User: The target is a cupin type-2 domain-containing protein, possibly just one domain of it: MIVRRVAEVQEEEITEEGAKGVKKRVLLGPEEGVPNFVMRYFTVSPGGVTPLHSHPWEHEIYILEGKGEVFCGGEREGVEEGAAVFIPPDVLHQIRNTGKSSLQLLCLIPLR

The starting nanobody is: QVQLQESGGGLVQAGGSLRLSCAASGTTFSIYTMGWYRQAPGKEREFVAAIGSKGDTEYADSVKGRFTISRDNAKNTVYLQMNSLKPEDTAVYYCAVEEYRDYDYGDDYYWGQGTQVTVSS

Modelled complex:
């Protein structure tokens, strides 16, 4: 059994083009020996955005705190604390912080 | 090695049209997102348009309804049709592709050299 607390996990700034104000923590990933999916924790500052991209794997996302907007496949949806979001593989997507405080979320992606 | 080559830029009068092309080599572009960005003098590079592997598109608000991104996967080419051009569209336009390396740690971006678009009033 492995237990990791968010404050103990190394934070990385996302510097990919198109991203602004995004930091990531890999809570449980390959270094912990996870076999099927990676659990990541993201913080997005007010006015921040994740990269606008698509890839051959999905996201499953849970909003822990704050308010945002999810762009996915030409659709836009407002999200807030307690929202669960499924982003299919190969669909153009981006998440924007639309609130005045930090947007915090968990993001699961498969190991492939 | 991923390589991107833009073409189709030039000088055009306001209200005119241009079609930019970006030829790509060195990877399988049909599975990646392709995009157009632009940079005006003294400004940061900004997003213009993107097209996903399934043909879904997104545009900057400033170009919606005027610009159309498309792709021809058989030719490894992405296009930007620019209509109703305004002086504010004057910039160097860059093609980009995002190539995935590892879903844990992010992606590589590859950029073309850019093509100048100048819109005169």
């Amino acid at each position: 059994m492995i237990v990791r607390r968010v404050a103990e996990v190394q934070e990385e700034e996302i510097t990919e083009e198109g991203a602004k104000g995004v930091k990531k923590r890999v809570l449980l990933g390959p270094e912990e020996g996870v076999p099927n999916f990676v659990m990541r924790y993201f913080t997005v500052s007010p006015g921040g955005v994740t990269p606008l991209h698509s890839h051959p794997w999905e996201h499953e996302i849970y909003i822990l705190e704050g308010k945002g907007e999810v762009f996915c496949g030409g659709e836009r949806e407002g999200v807030e604390e307690g929202a669960a979001v499924f982003i299919p593989p190969d669909v153009l997507h981006q998440i924007r912080n639309t609130g005045k405080s930090s947007l915090q979320l968990l993001c699961l992606i498969p190991l492939r | 090695q991923v390589q991107l080559q833009e073409s189709g830029g030039g000088l055009v009068q306001a209200g005119g049209s241009l079609r930019l092309s970006c030829a790509a080599s060195g990877t399988t572009f049909s599975i990646y997102t392709m995009g157009w960005y632009r940079q005006a003098p003294g400004k940061e590079r900004e997003f213009v348009a993107a097209i996903g592997s399934k043909g879904d598109t997104e545009y900057a608000d400033s170009v919606k309804g005027r610009f159309t991104i498309s792709r021809d996967n058989a030719k490894n080419t992405v296009y930007l049709q620019m209509n109703s051009l305004k002086p504010e569209d004057t910039a160097v336009y860059y093609c980009a592709v995002e190539e995935y390396r590892d879903y844990d740690y992010g992606d590589d971006y590859y950029w073309g050299q850019g093509t100048q678009v100048t819109v005169s009033s």

Where is the site?

Model: It spans target loops around E16–E17, L52–W57, D90–L92 and L111–R112, plus nearby residues such as V38, F71 and R76. Numbering is sequential along each chain, not an antibody scheme, and substitutions are always in the binder. All structures and binding outcomes here are computed, not measured.

User: What does D56S+E58Q do in CDR2?

Model: The starting design, our baseline, has no reliable pose, so these acids have no assignable contacts. Removing both charges ranks worse. The variant's placement is also uncertain, leaving the cause open.

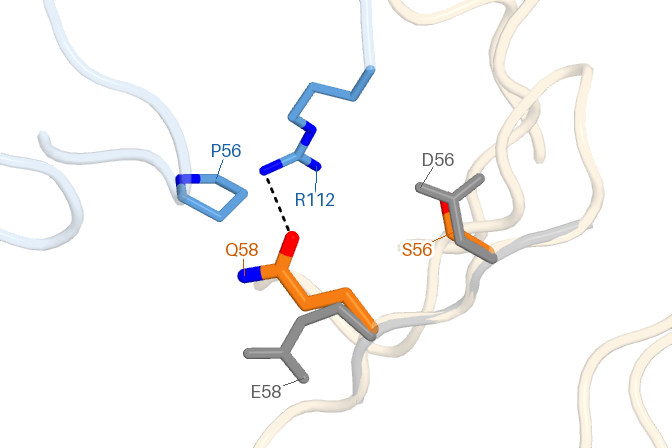
D56S+E58Q near target P56 and R112, with old side chains gray, new ones orange and target residues blue. The close-ups each come from a single predicted structure, whose polar contacts are dashed; the text counts only contacts that most of the models share.

User: And Y100W+D104L in CDR3?

Model: Their original contacts are likewise unknown. Predicted affinity is higher, and this becomes the baseline. A pose emerges with W100 against target H55, P56 and W57, while L104 grazes target K24. The broad indole plausibly suits those rings, though neither substitution is isolated.

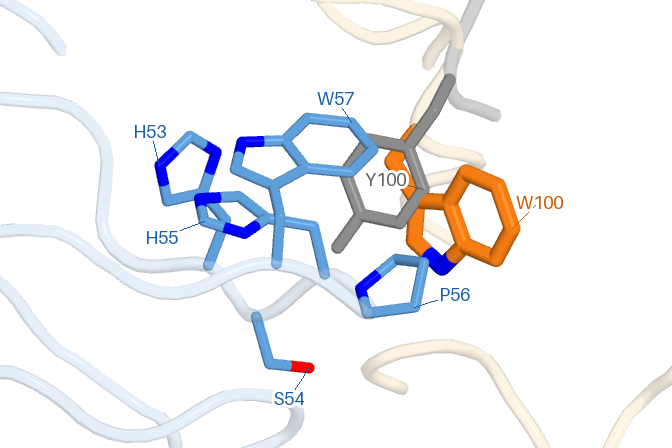
Y100W beside target H55, P56 and W57.

User: What about T33L+S53Y?

Model: T33, in CDR1, hydrogen-bonds to target S54, including its backbone; binder S53 brushes target S54 and D90. The pair ranks far worse, with no dependable pose. Losing threonine's hydroxyl or adding bulk could be responsible.

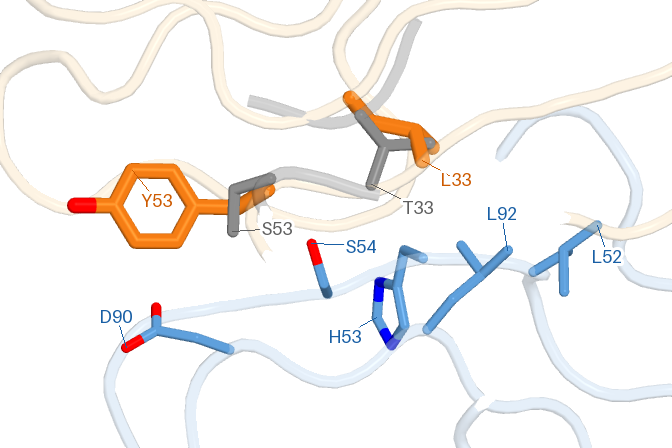
T33L+S53Y near target S54, D90 and L92.

User: How does K54N+G106D fare?

Model: K54 hydrogen-bonds to target P89's backbone and rests on target D90; G106 skims target E16. The ranking is about level, so the baseline stays. N54 bonds to target D90's backbone instead, and D106 lies against target E16, where repulsion may offset the added contact.

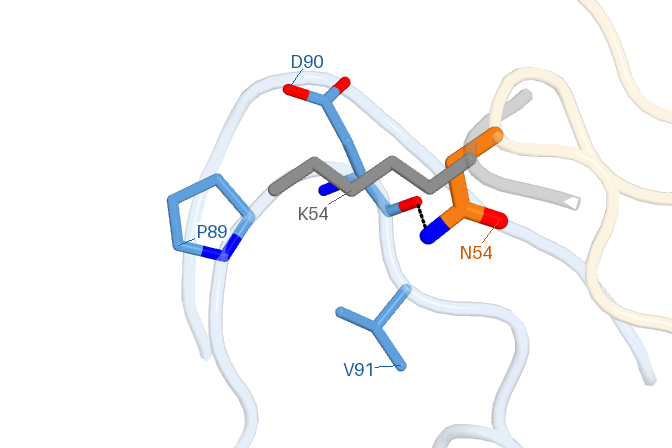
K54N beside target P89, D90 and V91.

User: And T33H+W100L?

Model: T33 bonds to target S54, and W100 covers target H55, P56 and W57. Replacing them brings a large predicted loss. The pose becomes uncertain, and either substitution could be the cause.

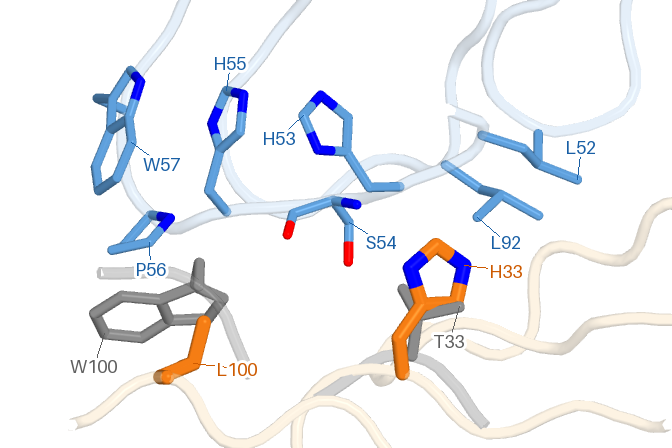
T33H+W100L near target S54, H55, P56 and W57.

User: What happens with D56S+Y103K+G106N?

Model: D56 touches target L92 and bonds to its backbone. Y103 lies on target P30, V38, I109 and L111, while G106 hardly reaches target E16. The trial ranks worse, without a trustworthy pose. It may suffer from losing a hydrogen bond and nonpolar cover together.

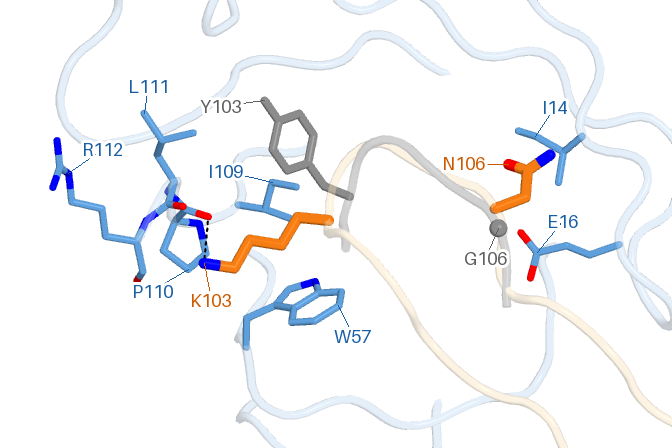
Y103K+G106N near target E16, I109 and L111.

User: How about T33V+D102G+D107F?

Model: T33 bonds to target S54, and D102 grazes target W57. D107 hydrogen-bonds to target H53 and, through backbone, to target E16, despite their like charges. Predicted affinity is far lower, and no clear pose remains. Valine resembles threonine without the hydroxyl, which may matter, but the other substitutions confound this.

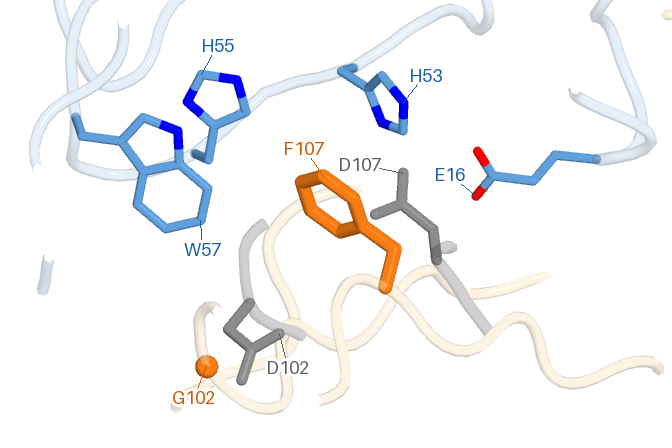
D102G+D107F near target E16, H53 and W57.

User: What of T57Y+E98Q+Y105W?

Model: T57 brushes target F71 and L92. E98 touches and bonds to target H53 but sits near the acidic target E16; Y105 has no consistent contact. This ranks better and is carried forward. Q98 bonds to target L52's backbone, D107 settles against target H53, and contacts at binder 57 and 105 are unchanged. Less repulsion from target E16 is a plausible reason.

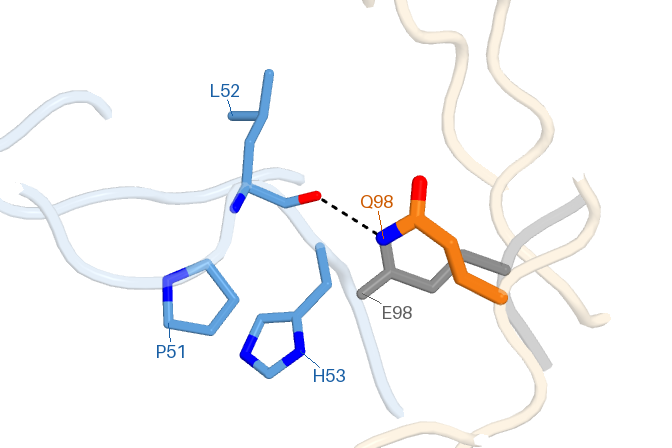
E98Q beside target P51, L52 and H53.

User: And Y103K+L104D+Y109T?

Model: Y103 covers the target's nonpolar patch around V38, L104 grazes target K24, and Y109 lies on target E17, bonding to its backbone. The result is a predicted gain and a new baseline. K103 and D104 make no lasting contact, and T109 still touches target E17. W105 now meets target V38 and W57, and D102 forms a salt bridge with target R112. W105 seems to inherit Y103's role, perhaps explaining why Y103K is tolerated here.

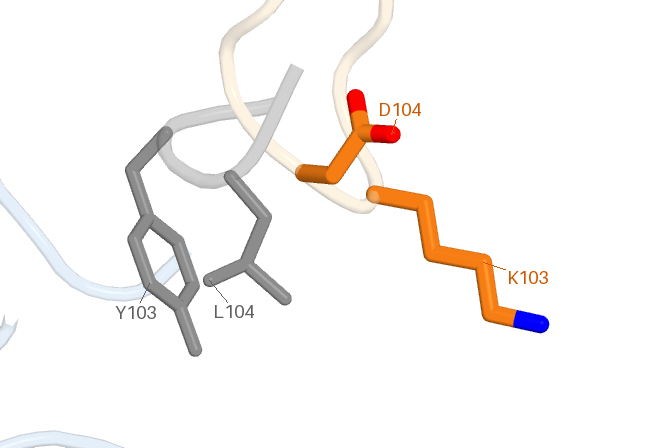
Y103K+L104D, with no target residue close enough to draw.

User: What does A50I+W100L do?

Model: A50 only just reaches target L52 and L92; W100 spans target H55, P56 and W57. The variant ranks far worse. I50 presses on both leucines, but the pose shifts, L100 misses target H55, and T33 and Q98 lose their hydrogen bonds. New contacts from binder Y32 and K103 apparently cannot compensate.

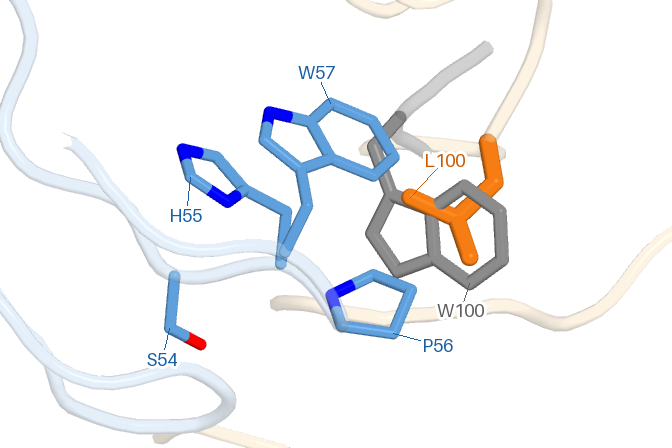
W100L beside target H55, P56 and W57.

User: And T33Y+D107K+T109N?

Model: T33 bonds to target S54, D107 to target E16 and H53, and T109 touches target E17. Predicted affinity is much lower, with no convincing pose. Lysine might complement target E16, but any benefit seems outweighed by disturbing two hydrogen-bonding positions.

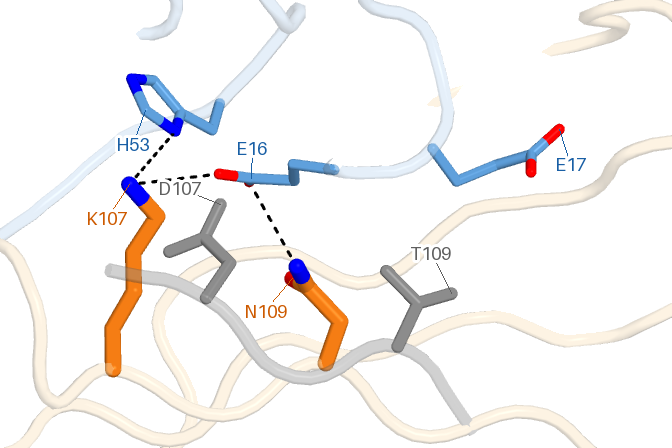
D107K+T109N near target E16, E17 and H53.

User: How does D107N+T109R compare?

Model: D107 lies against target H53 and near target E16, bonding to both; T109 rests on target E17. There is a large predicted loss. N107 still bonds to both partners, while R109 only brushes target E17 and L52. Q98 switches from target L52 to E16 and H53, and the D102 salt bridge and W105's contact with target V38 disappear. That rearrangement may be the cost.

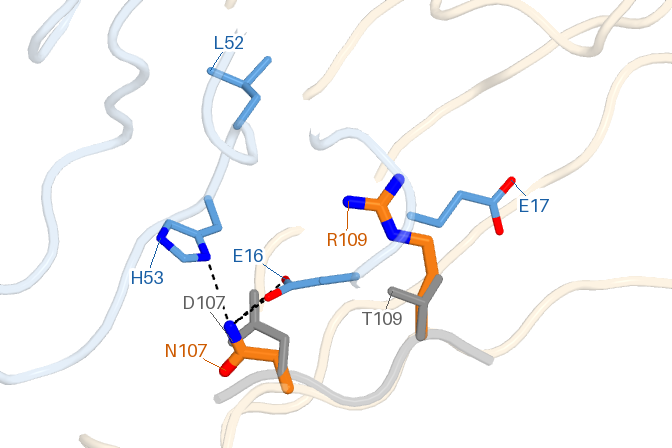
D107N+T109R near target E16, E17, L52 and H53.

User: What about K54I+Y57F+D102E?

Model: K54 rests on target D90, Y57 skims target F71 and L92, and D102 pairs with target R112. This ranks better and becomes the baseline. I54 reaches both target D90 and V91, F57 stays peripheral, and E102 merely grazes target W57 and R112. Added nonpolar contact may help, and the salt bridge looks dispensable.

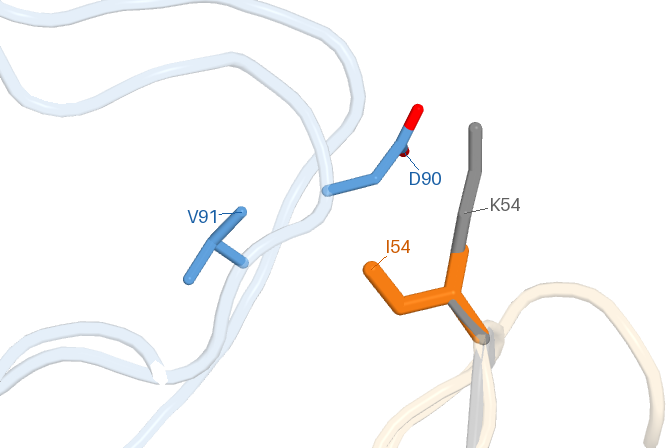
K54I beside target D90 and V91.

User: And W100V+D107Y?

Model: W100 sits on target H55, P56 and W57, and D107 bonds to target E16 and H53. The pair ranks far worse. Both replacements touch the same partners, but Y107 makes no hydrogen bonds. Q98's bond and T109's contact also go, although W105 gains a bond to target P110's backbone. Lost polar contacts probably contribute.

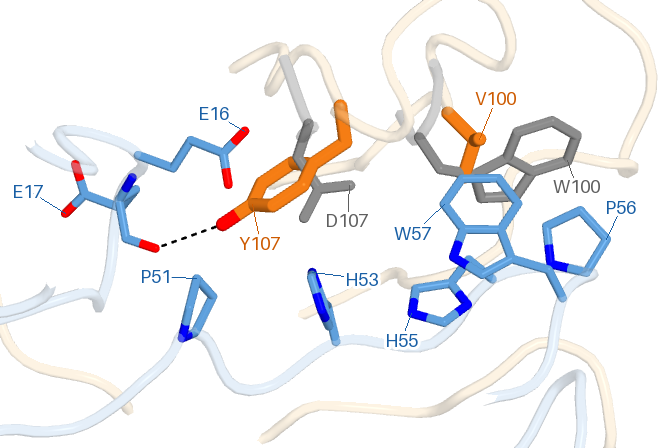
W100V+D107Y near target E16, H53, H55, P56 and W57.

User: What happens with W100I+D107T?

Model: Again, W100 covers target H55 through W57, and D107 links target E16 and H53. Predicted affinity is far lower. I100 keeps those neighbours and W105 bonds to target P110's backbone, but T107 bonds only to target E16. Losing target H53 may matter, as may offering less surface than tryptophan.

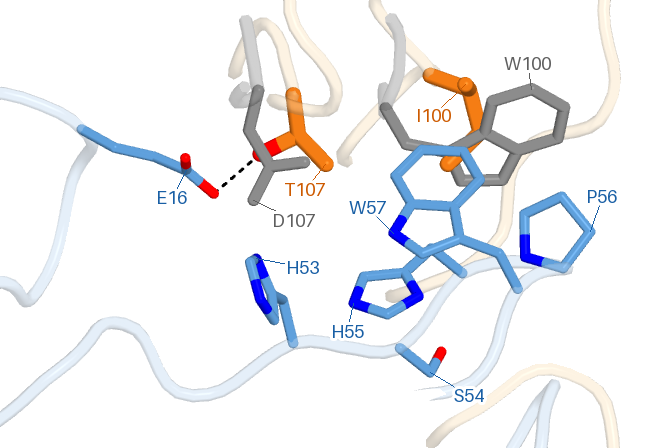
W100I+D107T near target E16, H53, H55, P56 and W57.

User: And I51M+E58V+D107R?

Model: I51 has no persistent target contact. E58 lies on target L52 and F71 and forms a salt bridge with target R76; D107 bonds to target E16 and H53. This ranks far worse and has no reliable pose. Losing either acid could explain it.

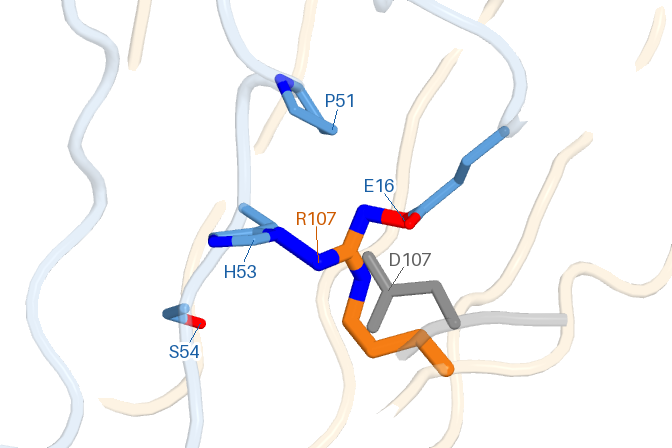
D107R near target E16, H53 and S54.

User: Which design ranks best overall?

Model: The one carrying K54I+T57F+E98Q+Y100W+D102E+Y103K+Y105W+Y109T, with position 104 back at aspartate. It ranks far better than the start, and its predicted interface is confident: QVQLQESGGGLVQAGGSLRLSCAASGTTFSIYTMGWYRQAPGKEREFVAAIGSIGDFEYADSVKGRFTISRDNAKNTVYLQMNSLKPEDTAVYYCAVQEWREKDWGDDTYWGQGTQVTVSS

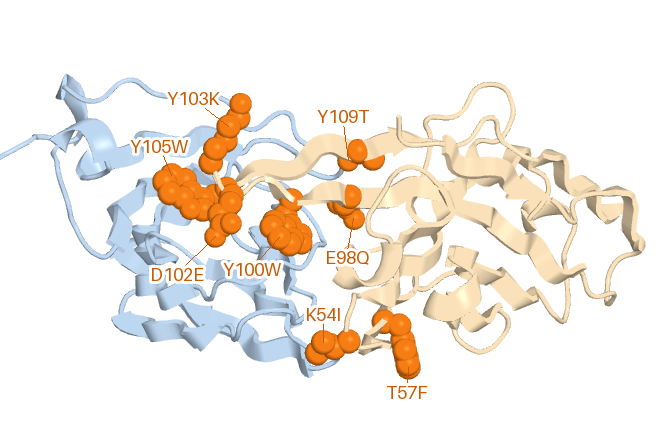
The final complex, target pale blue and binder pale orange, with side chains that differ from the start as orange spheres.

User: What does this target want from a binder?

Model: The predictions favor two broad aromatics: W100 on target H55, P56 and W57, and W105 on target P30, V38, W57, I109 and L111. Nonpolar I54 appears to suit target D90 and V91.

They also favor specific polar partners: T33's small hydroxyl-bearing side chain for target S54, D56 for target L92's backbone, E58 for target R76, neutral Q98 for target L52's backbone, and D107 for target H53 and E16. The framework contributes too, with F47 on target L52, and R45 and W111 at target E17.

Since substitutions always come in groups, individual roles remain inferences. Still, the predictions argue against swapping W100 for a smaller aliphatic residue, replacing T33, or removing the acids at binder 56, 58 and 107, even though D107 sits beside a like charge.